Q: The target is a chemotaxis phosphatase CheX-like domain-containing protein from a Terriglobia bacterium.

Target sequence: MTDDGIERVLAKSTGEVLEQMFFVRALNEPNPSPPATESQLVAEVSFEGQPSGRLGLRVNAAAARSIAADFLGEDECSLSEGQVGEVICELANIICGSVLSSVESETTFRLKSPRLLSMPEEFAAEGAVVHSVTLDRGVLGVAFSAEKPICPLAV

Starting nanobody, numbered sequentially along the chain: QVQLVETGGGLVQAGGSLRLSCAASGNIDGIASMGWYRQAPGKQRELVAAIFSTGLTRYADSVQGRFTISRDNAKNAVYLQMNSLTPEDTAVYFCNAIQNIVRPGGGFPDYWGQGTQVTVSS

Structure prediction before any mutation:
């Protein structure tokens, strides 16, 4: 299966999770990269299965804070940096689960607890399938990789 | 696979407090979140509070500031401290857990306890 098949699953899962569970609208613009100087949050979710792999999620600080405020029902100014990071981790976890529910596998996948990464470049492994979403306050990227080729679940 | 056992329900006067406990057992690897839902007669089950493996907590608007969810990772238990109770809090309270395991075509599996009755009298 080509990267286009997995990218479609990644795009669909990312958009649906953002809108349905985090109440964030994805914009239809091309997806520019965030400025290199703006602070980024990067989360990782590793999964074990046949095959094992990971999902990385990267988002600029302004968009991350907006997403966290919407998810928690709080004002942006009331959130700690820790709370923002924890929401971004949960977003990554939910997106990863959604992607994995839509791929072929002989076995179940077990997702490890999401965690923040200290380096933005750790967002995507070499050869990862990447999808970016333009948001009101910035850009959110997701990167999906597996140890072996993985195919979308036939509908 | 995951078994949830609630304790701590009962009858309490308005303004009083209760503490609910829920212990998870069985195949507890990969629990992403635990939480409490409640269902009053004739109403749909609604979220009360959730706590994620990261420590993040989320509350229904109706209980914000009055209820506190916490967890004990060593015991795989979650607690709900309920303060300033009112008769509108009367419901069956259910413990819920969501496991970070995914099968193709399915979502994250969730598990429910048997429920514990909380009755707040005026």
């Amino acid at each position: 299966m080509t990267d286009d098949g997995i990218e479609r699953v990644l795009a669909k899962s990312t958009g649906e999770v953002l809108e349905q569970m985090f109440f964030v609208r994805a914009l239809n613009e091309p997806n520019p990269s965030p400025p290199a100087t703006e602070s980024q949050l990067v989360a990782e979710v590793s999964f074990e299965g046949q095959p094992s792999g990971r999902l990385g999620l990267r988002v600029n600080a302004a968009a991350a804070r907006s997403i966290a405020a919407d998810f928690l029902g709080e004002d942006e100014c009331s959130l700690s940096e820790g709370q923002v990071g924890e929401v971004i981790c949960e977003l990554a976890n939910i997106i990863c689960g959604s992607v994995l529910s839509s791929v072929e596998s002989e076995t179940t996948f077990r997702l490890k607890s999401p965690r923040l990464l200290s380096m933005p470049e750790e967002f995507a492994a070499e050869g990862a399938v990447v999808h970016s979403v333009t948001l009101d306050r910035g850009v959110l990227g997701v990167a999906f990789s597996a140890e072996k080729p993985i195919c979308p679940l036939a509908v | 696979q995951v078994q949830l056992v609630e304790t701590g329900g009962g009858l309490v006067q308005a303004g009083g407090s209760l503490r609910l406990s829920c212990a998870a057992s069985g195949n507890i690897d990969g629990i992403a979140s635990m939480g409490w839902y409640r269902q009053a007669p004739g109403k749909q089950r609604e979220l009360v509070a959730a706590i994620f493996s990261t420590g993040l907590t989320r509350y229904a608007d109706s209980v914000q500031g009055r209820f506190t969810i916490s967890r004990d990772n060593a015991k795989n238990a979650v607690y709900l401290q309920m303060n300033s109770l009112t008769p509108e809090d009367t419901a069956v309270y259910f413990c819920n857990a969501i496991q970070n395991i995914v099968r193709p075509g399915g979502g994250f599996p969730d598990y429910w306890g048997q429920g514990t009755q909380v009755t707040v009298s005026s």

A: All structures and binding outcomes here are computed predictions, not measurements.

Q: What does the mutation L56K do? In the binder's CDR2, Leu56 rests against target Phe71, Leu72, Glu86 and Val87.

A: It is predicted to impair binding severely. No reliable pose emerges, probably because this largely hydrophobic patch accommodates a charge poorly.

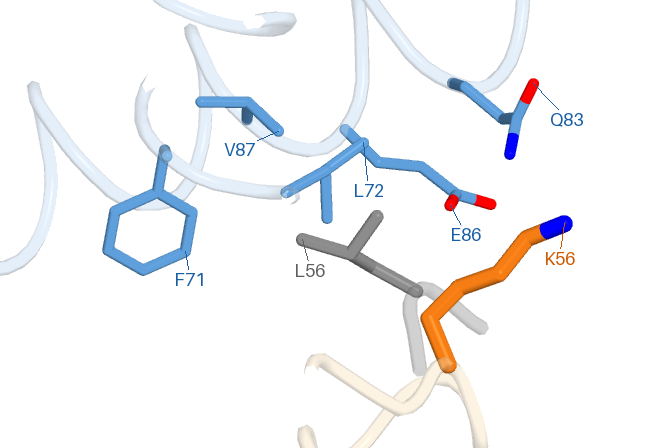
L56K, with the old side chain gray, the new one orange, and target residues including Phe71, Leu72 and Val87 blue. The close-ups each come from a single predicted structure, whose polar contacts are dashed; the text follows the consensus of the predictions, so the two can differ.

Q: How about T54N, R103L and G105Y together? Binder Thr54 grazes target Glu86 and Pro114; in CDR3, Arg103 meets target Thr108 and Gly105 shares a backbone hydrogen bond with target Ser101.

A: This candidate ranks far worse and cannot be placed confidently. Tyrosine may crowd the glycine's close approach, but any of the three could be responsible.

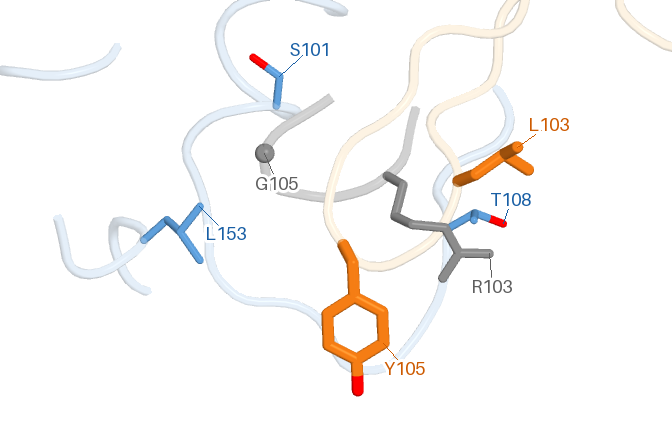
G105Y and R103L, overlaid on the earlier pose, near target Ser101 and Thr108.

Q: And N27E, V102I and P104Q? Binder Asn27 has no steady contact, Val102 lies against target Gly97, Leu100 and Ser101 while bonding to Phe109's backbone, and Pro104 touches target Ser105.

A: They are predicted to destabilize the complex greatly, leaving its arrangement uncertain. Isoleucine might overfill valine's space, though its effect isn't isolated.

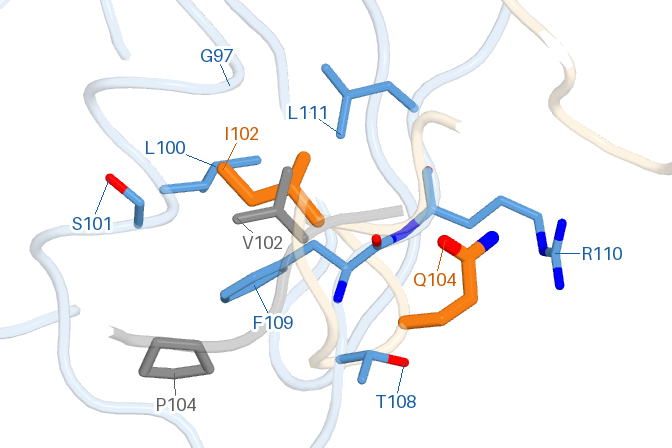
V102I and P104Q, overlaid on the earlier pose, near target Gly97, Leu100 and Ser101.

Q: What of F108Y, where the binder's CDR3 phenylalanine covers target Gly97 and Leu111?

A: It ranks far worse, with no dependable pose. The added hydroxyl plausibly lacks room against the target helix.

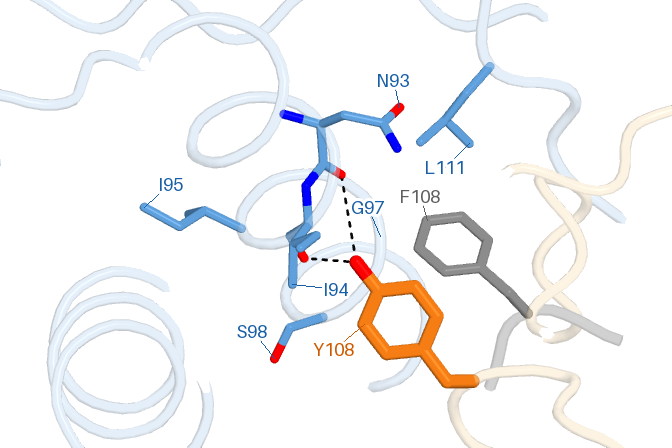
F108Y beside target Asn93, Gly97 and Leu111.

Q: Binder Asn100, in CDR3, hydrogen-bonds to target Asn93 and lies against target Leu111, pairing with its backbone. What happens with N100D?

A: Predicted binding is sharply impaired, and the pose is unresolved. Aspartate has a similar shape, so its charge or the missing amide donor is the likely problem.

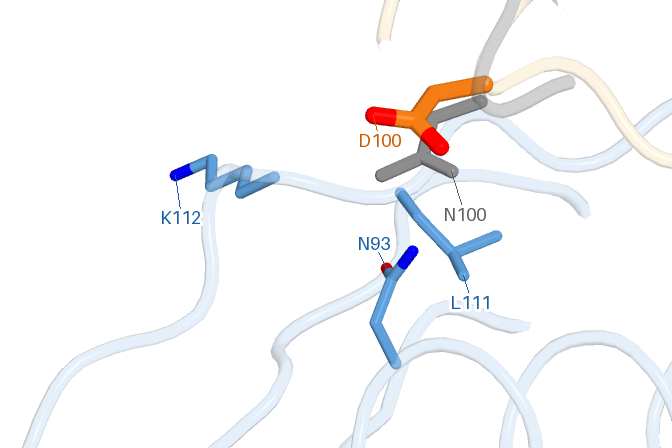
N100D beside target Asn93 and Leu111.

Q: And N100K, at that same contact with target Asn93 and Leu111?

A: It too ranks far worse, without a trustworthy pose. Both charges fare badly, suggesting that the site prefers a compact, neutral hydrogen-bonding group.

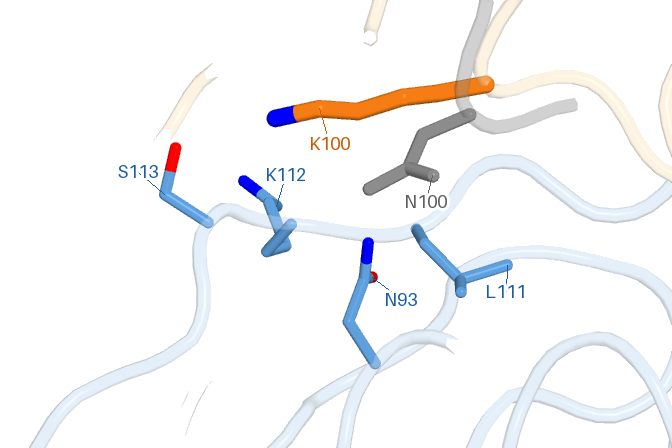
N100K near target Asn93, Leu111 and Lys112.

Q: What about S53N, L56S and P104G? Binder Ser53 brushes target Ser113, Leu56 occupies the patch around target Leu72, and Pro104 meets target Ser105.

A: The combination is predicted to destabilize the complex severely, and no clear placement results. Lost leucine packing and a floppier CDR3 could both contribute.

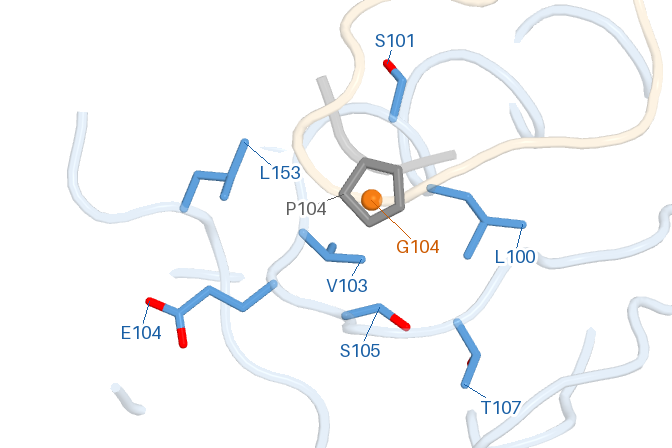
P104G near target Ser101, Ser105 and Thr107.

Q: How does G55E fare? Gly55, in the binder's CDR2, only skims target Glu86.

A: It ranks about level with the running best and isn't kept. Glutamate also just skims that residue, so the like charges can probably stay apart.

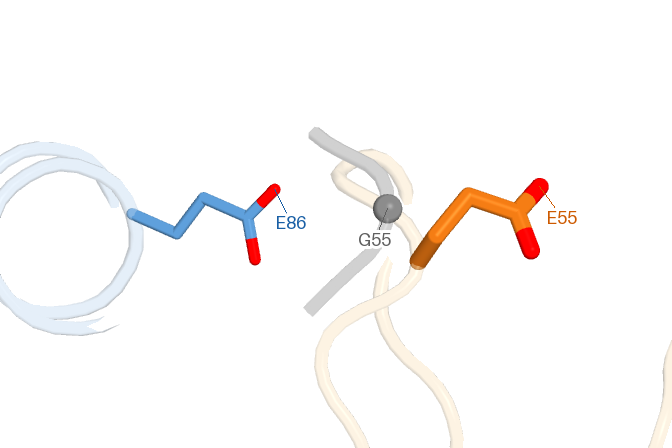
G55E beside target Glu86.

Q: And P104R alone, replacing the proline against target Ser105?

A: Predicted binding is essentially unchanged, so proline stays. Arginine reaches target Leu153 instead, perhaps trading one contact for another.

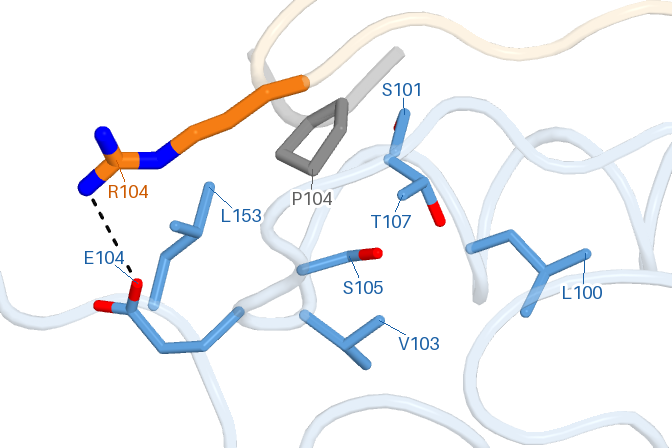
P104R with target Ser105 and Leu153.

Q: What about S53N, I101G and F108Y? Binder Ser53 lightly touches target Ser113, Ile101 lies along target Thr108 and Arg110, and Phe108 covers target Gly97 and Leu111.

A: The candidate ranks far worse and lacks a reliable pose. F108Y did that alone and may suffice here, leaving the other mutations' effects unknown.

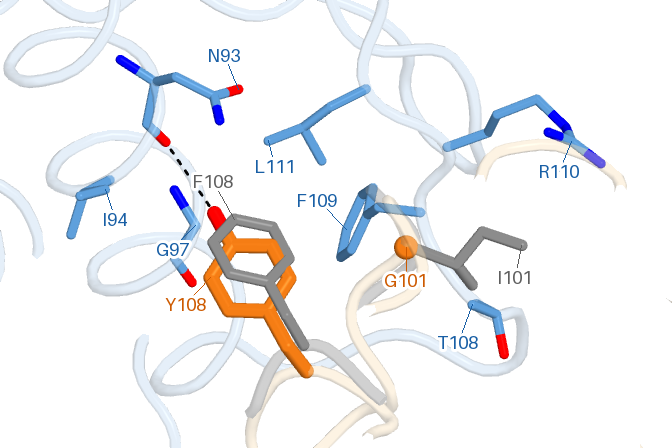
F108Y and I101G near target Gly97, Thr108, Arg110 and Leu111.

Q: What does L56V do to the leucine site against target Phe71, Leu72, Glu86 and Val87?

A: The ranking hardly moves, and leucine is retained. Valine loses target Leu72 but keeps the others, suggesting that a smaller hydrophobic group is adequate.

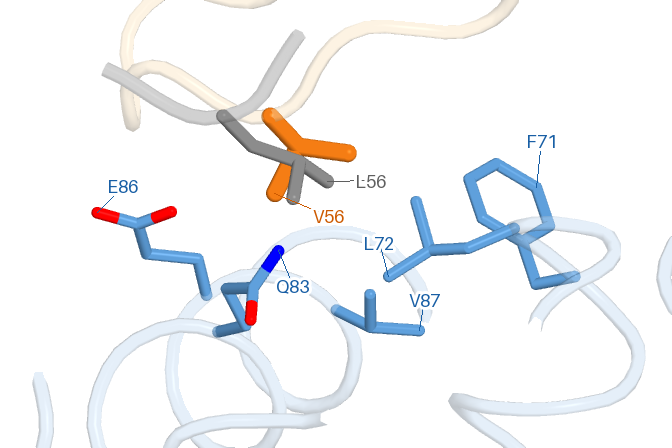
L56V among target Phe71, Leu72, Glu86 and Val87.

Q: In CDR1, binder Asp29 only just reaches target Arg110. What comes of D29E?

A: It ranks about the same, so the starting design remains the running best. Glutamate forms a salt bridge with that arginine, but solvent exposure may limit its value.

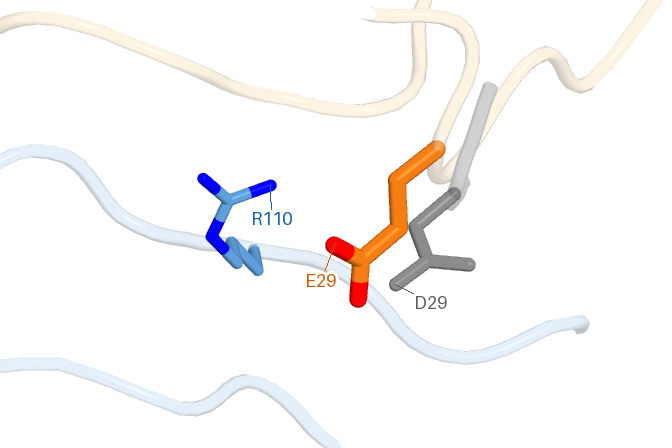
D29E beside target Arg110.

Q: And F52Y? The binder's Phe52, in CDR2, leans on target Phe71 and Glu90.

A: It is predicted to improve binding and gives the new running best. Tyrosine keeps both contacts, while binder Phe108 gains one with target Asn93. The hydroxyl may suit the polar surroundings of target Glu90, though no new hydrogen bond appears.

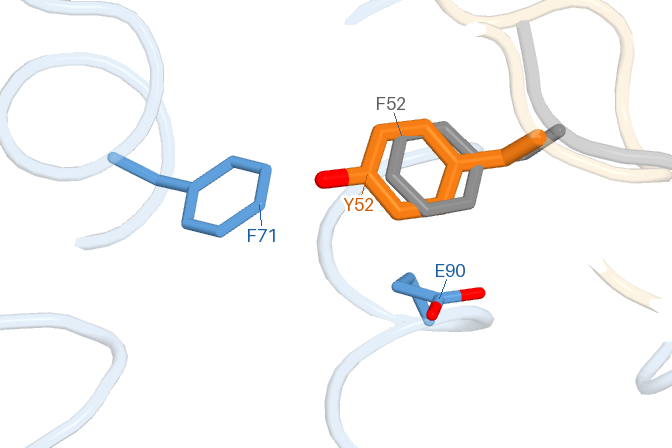
F52Y with target Phe71 and Glu90.

Q: What if R58W, N100V and V102S are added? Binder Arg58 contacts target Phe71 and Leu72, bonding to the former's backbone. Binder Asn100 bonds to target Asn93 and Leu111, and Val102 sits against target Gly97, Leu100 and Ser101.

A: This ranks far worse than the running best, with no convincing pose. Removing an amide and a hydrophobic contact from CDR3 could explain it, as could tryptophan's bulk.

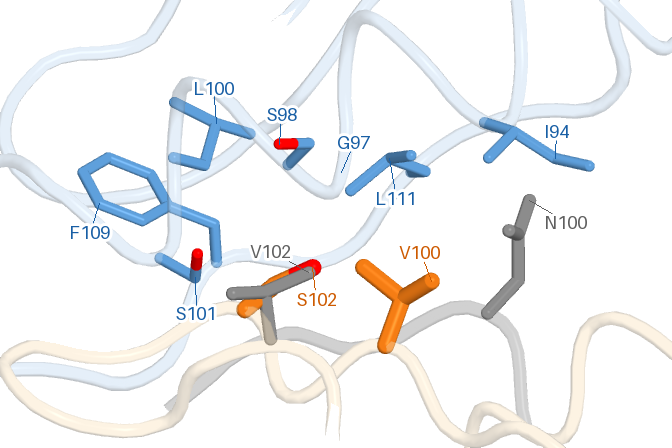
V102S and N100V near target Gly97, Leu100 and Leu111.

Q: How about T57K, R58K and R103E? Binder Thr57 grazes target Leu72, Arg58 engages target Phe71 and Leu72, and Arg103 rests on target Thr108.

A: Together they are predicted to stabilize the complex, and all join F52Y in the running best. Binder Lys58 preserves arginine's contacts, Lys57 and Glu103 touch the target only lightly, and a salt bridge the previous design made between binder Asp29 and target Arg110 disappears. These contacts don't explain the gain, and no single mutation can be credited.

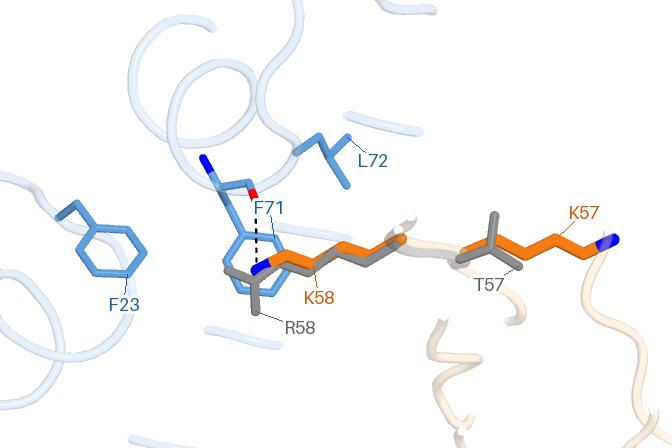
R58K and T57K near target Phe71 and Leu72.

Q: What does L56S do by itself? Binder Leu56 now touches target Leu72, Glu86 and Val87.

A: It is predicted to impair binding and is dropped. Serine hydrogen-bonds to target Glu86 and binder Asp29 regains its salt bridge, but binder Lys58 loses its packing against target Phe71 and Leu72. Polar gains apparently cannot replace that hydrophobic cluster.

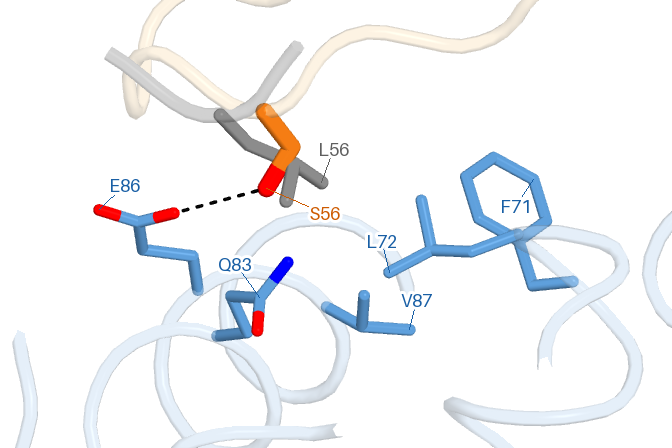
L56S among target Leu72, Glu86 and Val87.

Q: And Y52I, replacing the ring against target Phe71 and Glu90?

A: It ranks worse, so tyrosine stays. Isoleucine keeps target Glu90 but loses Phe71, and binder Lys58 slips off target Leu72. An aromatic ring probably spans this site better.

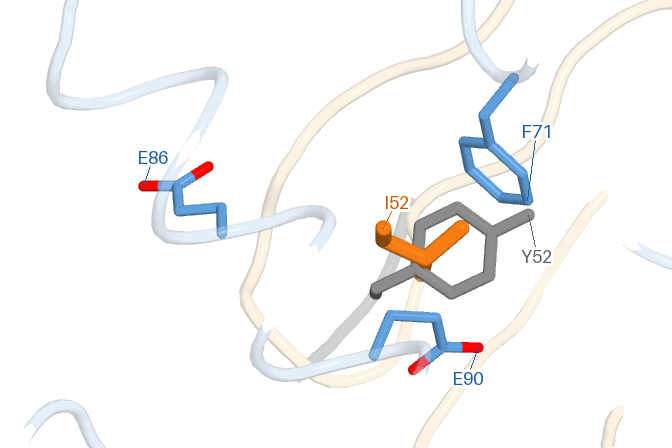
Y52I with target Phe71 and Glu90.

Q: What about G30N? Binder Gly30, in CDR1, makes no lasting target contact.

A: The candidate ranks better and becomes the running best. Asparagine lies against target Arg110 and hydrogen-bonds to the backbone of target Leu111. Binder Asp29 recovers its salt bridge, although binder Phe108 loses target Asn93. The benefit likely comes from anchoring CDR1 to the target strand.

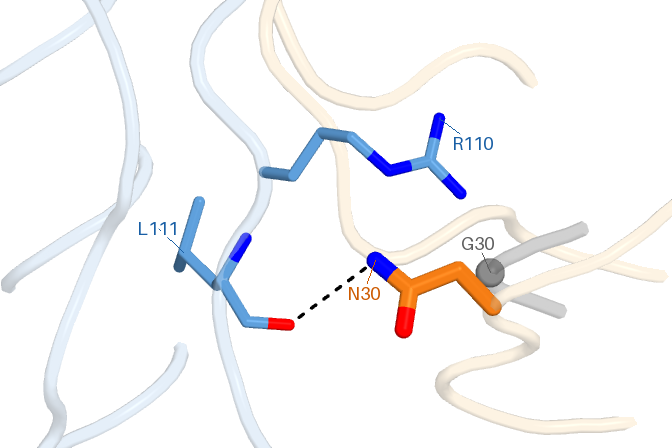
G30N beside target Arg110 and Leu111.

Q: Which design is best overall?

A: The one carrying G30N, F52Y, T57K, R58K and R103E. It ranks far better than the start, with a confidently predicted interface.

Final sequence: QVQLVETGGGLVQAGGSLRLSCAASGNIDNIASMGWYRQAPGKQRELVAAIYSTGLKKYADSVQGRFTISRDNAKNAVYLQMNSLTPEDTAVYFCNAIQNIVEPGGGFPDYWGQGTQVTVSS

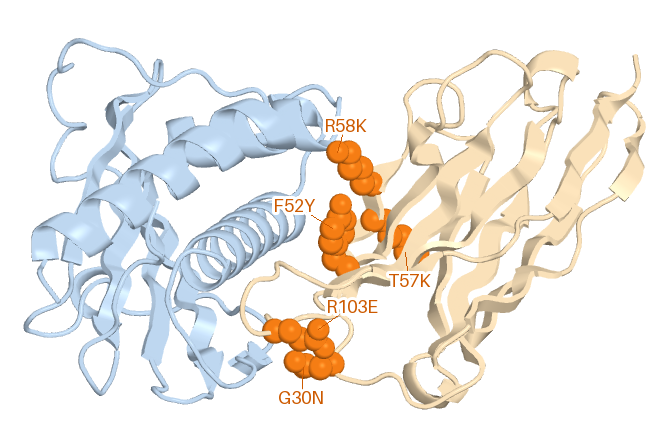
The whole final complex, with the target pale blue, the binder pale orange, and side chains differing from the start as orange spheres.

Q: What does this target want from a binder?

A: The predictions favor a CDR3 that pairs with the backbone of target Phe109 and Leu111 and fits closely against the neighboring helix. That means a neutral amide at binder position 100 and phenylalanine at 108. Binder Ile101 and Val102 supply hydrophobic contacts, though neither is varied alone. In CDR1, Asn30 engages the same strand, beside an acidic residue at 29 facing target Arg110.

Around target Phe71, Leu72 and Val87, they favor an aromatic residue at binder position 52, preferably tyrosine, and leucine or valine at 56, while lysine or arginine at 58 reaches the target backbone. Binder positions 55 and 104 each tolerate the single substitution tried. The predictions argue against a charge at 100, tyrosine at 108, lysine or serine at 56, and losing the ring at 52.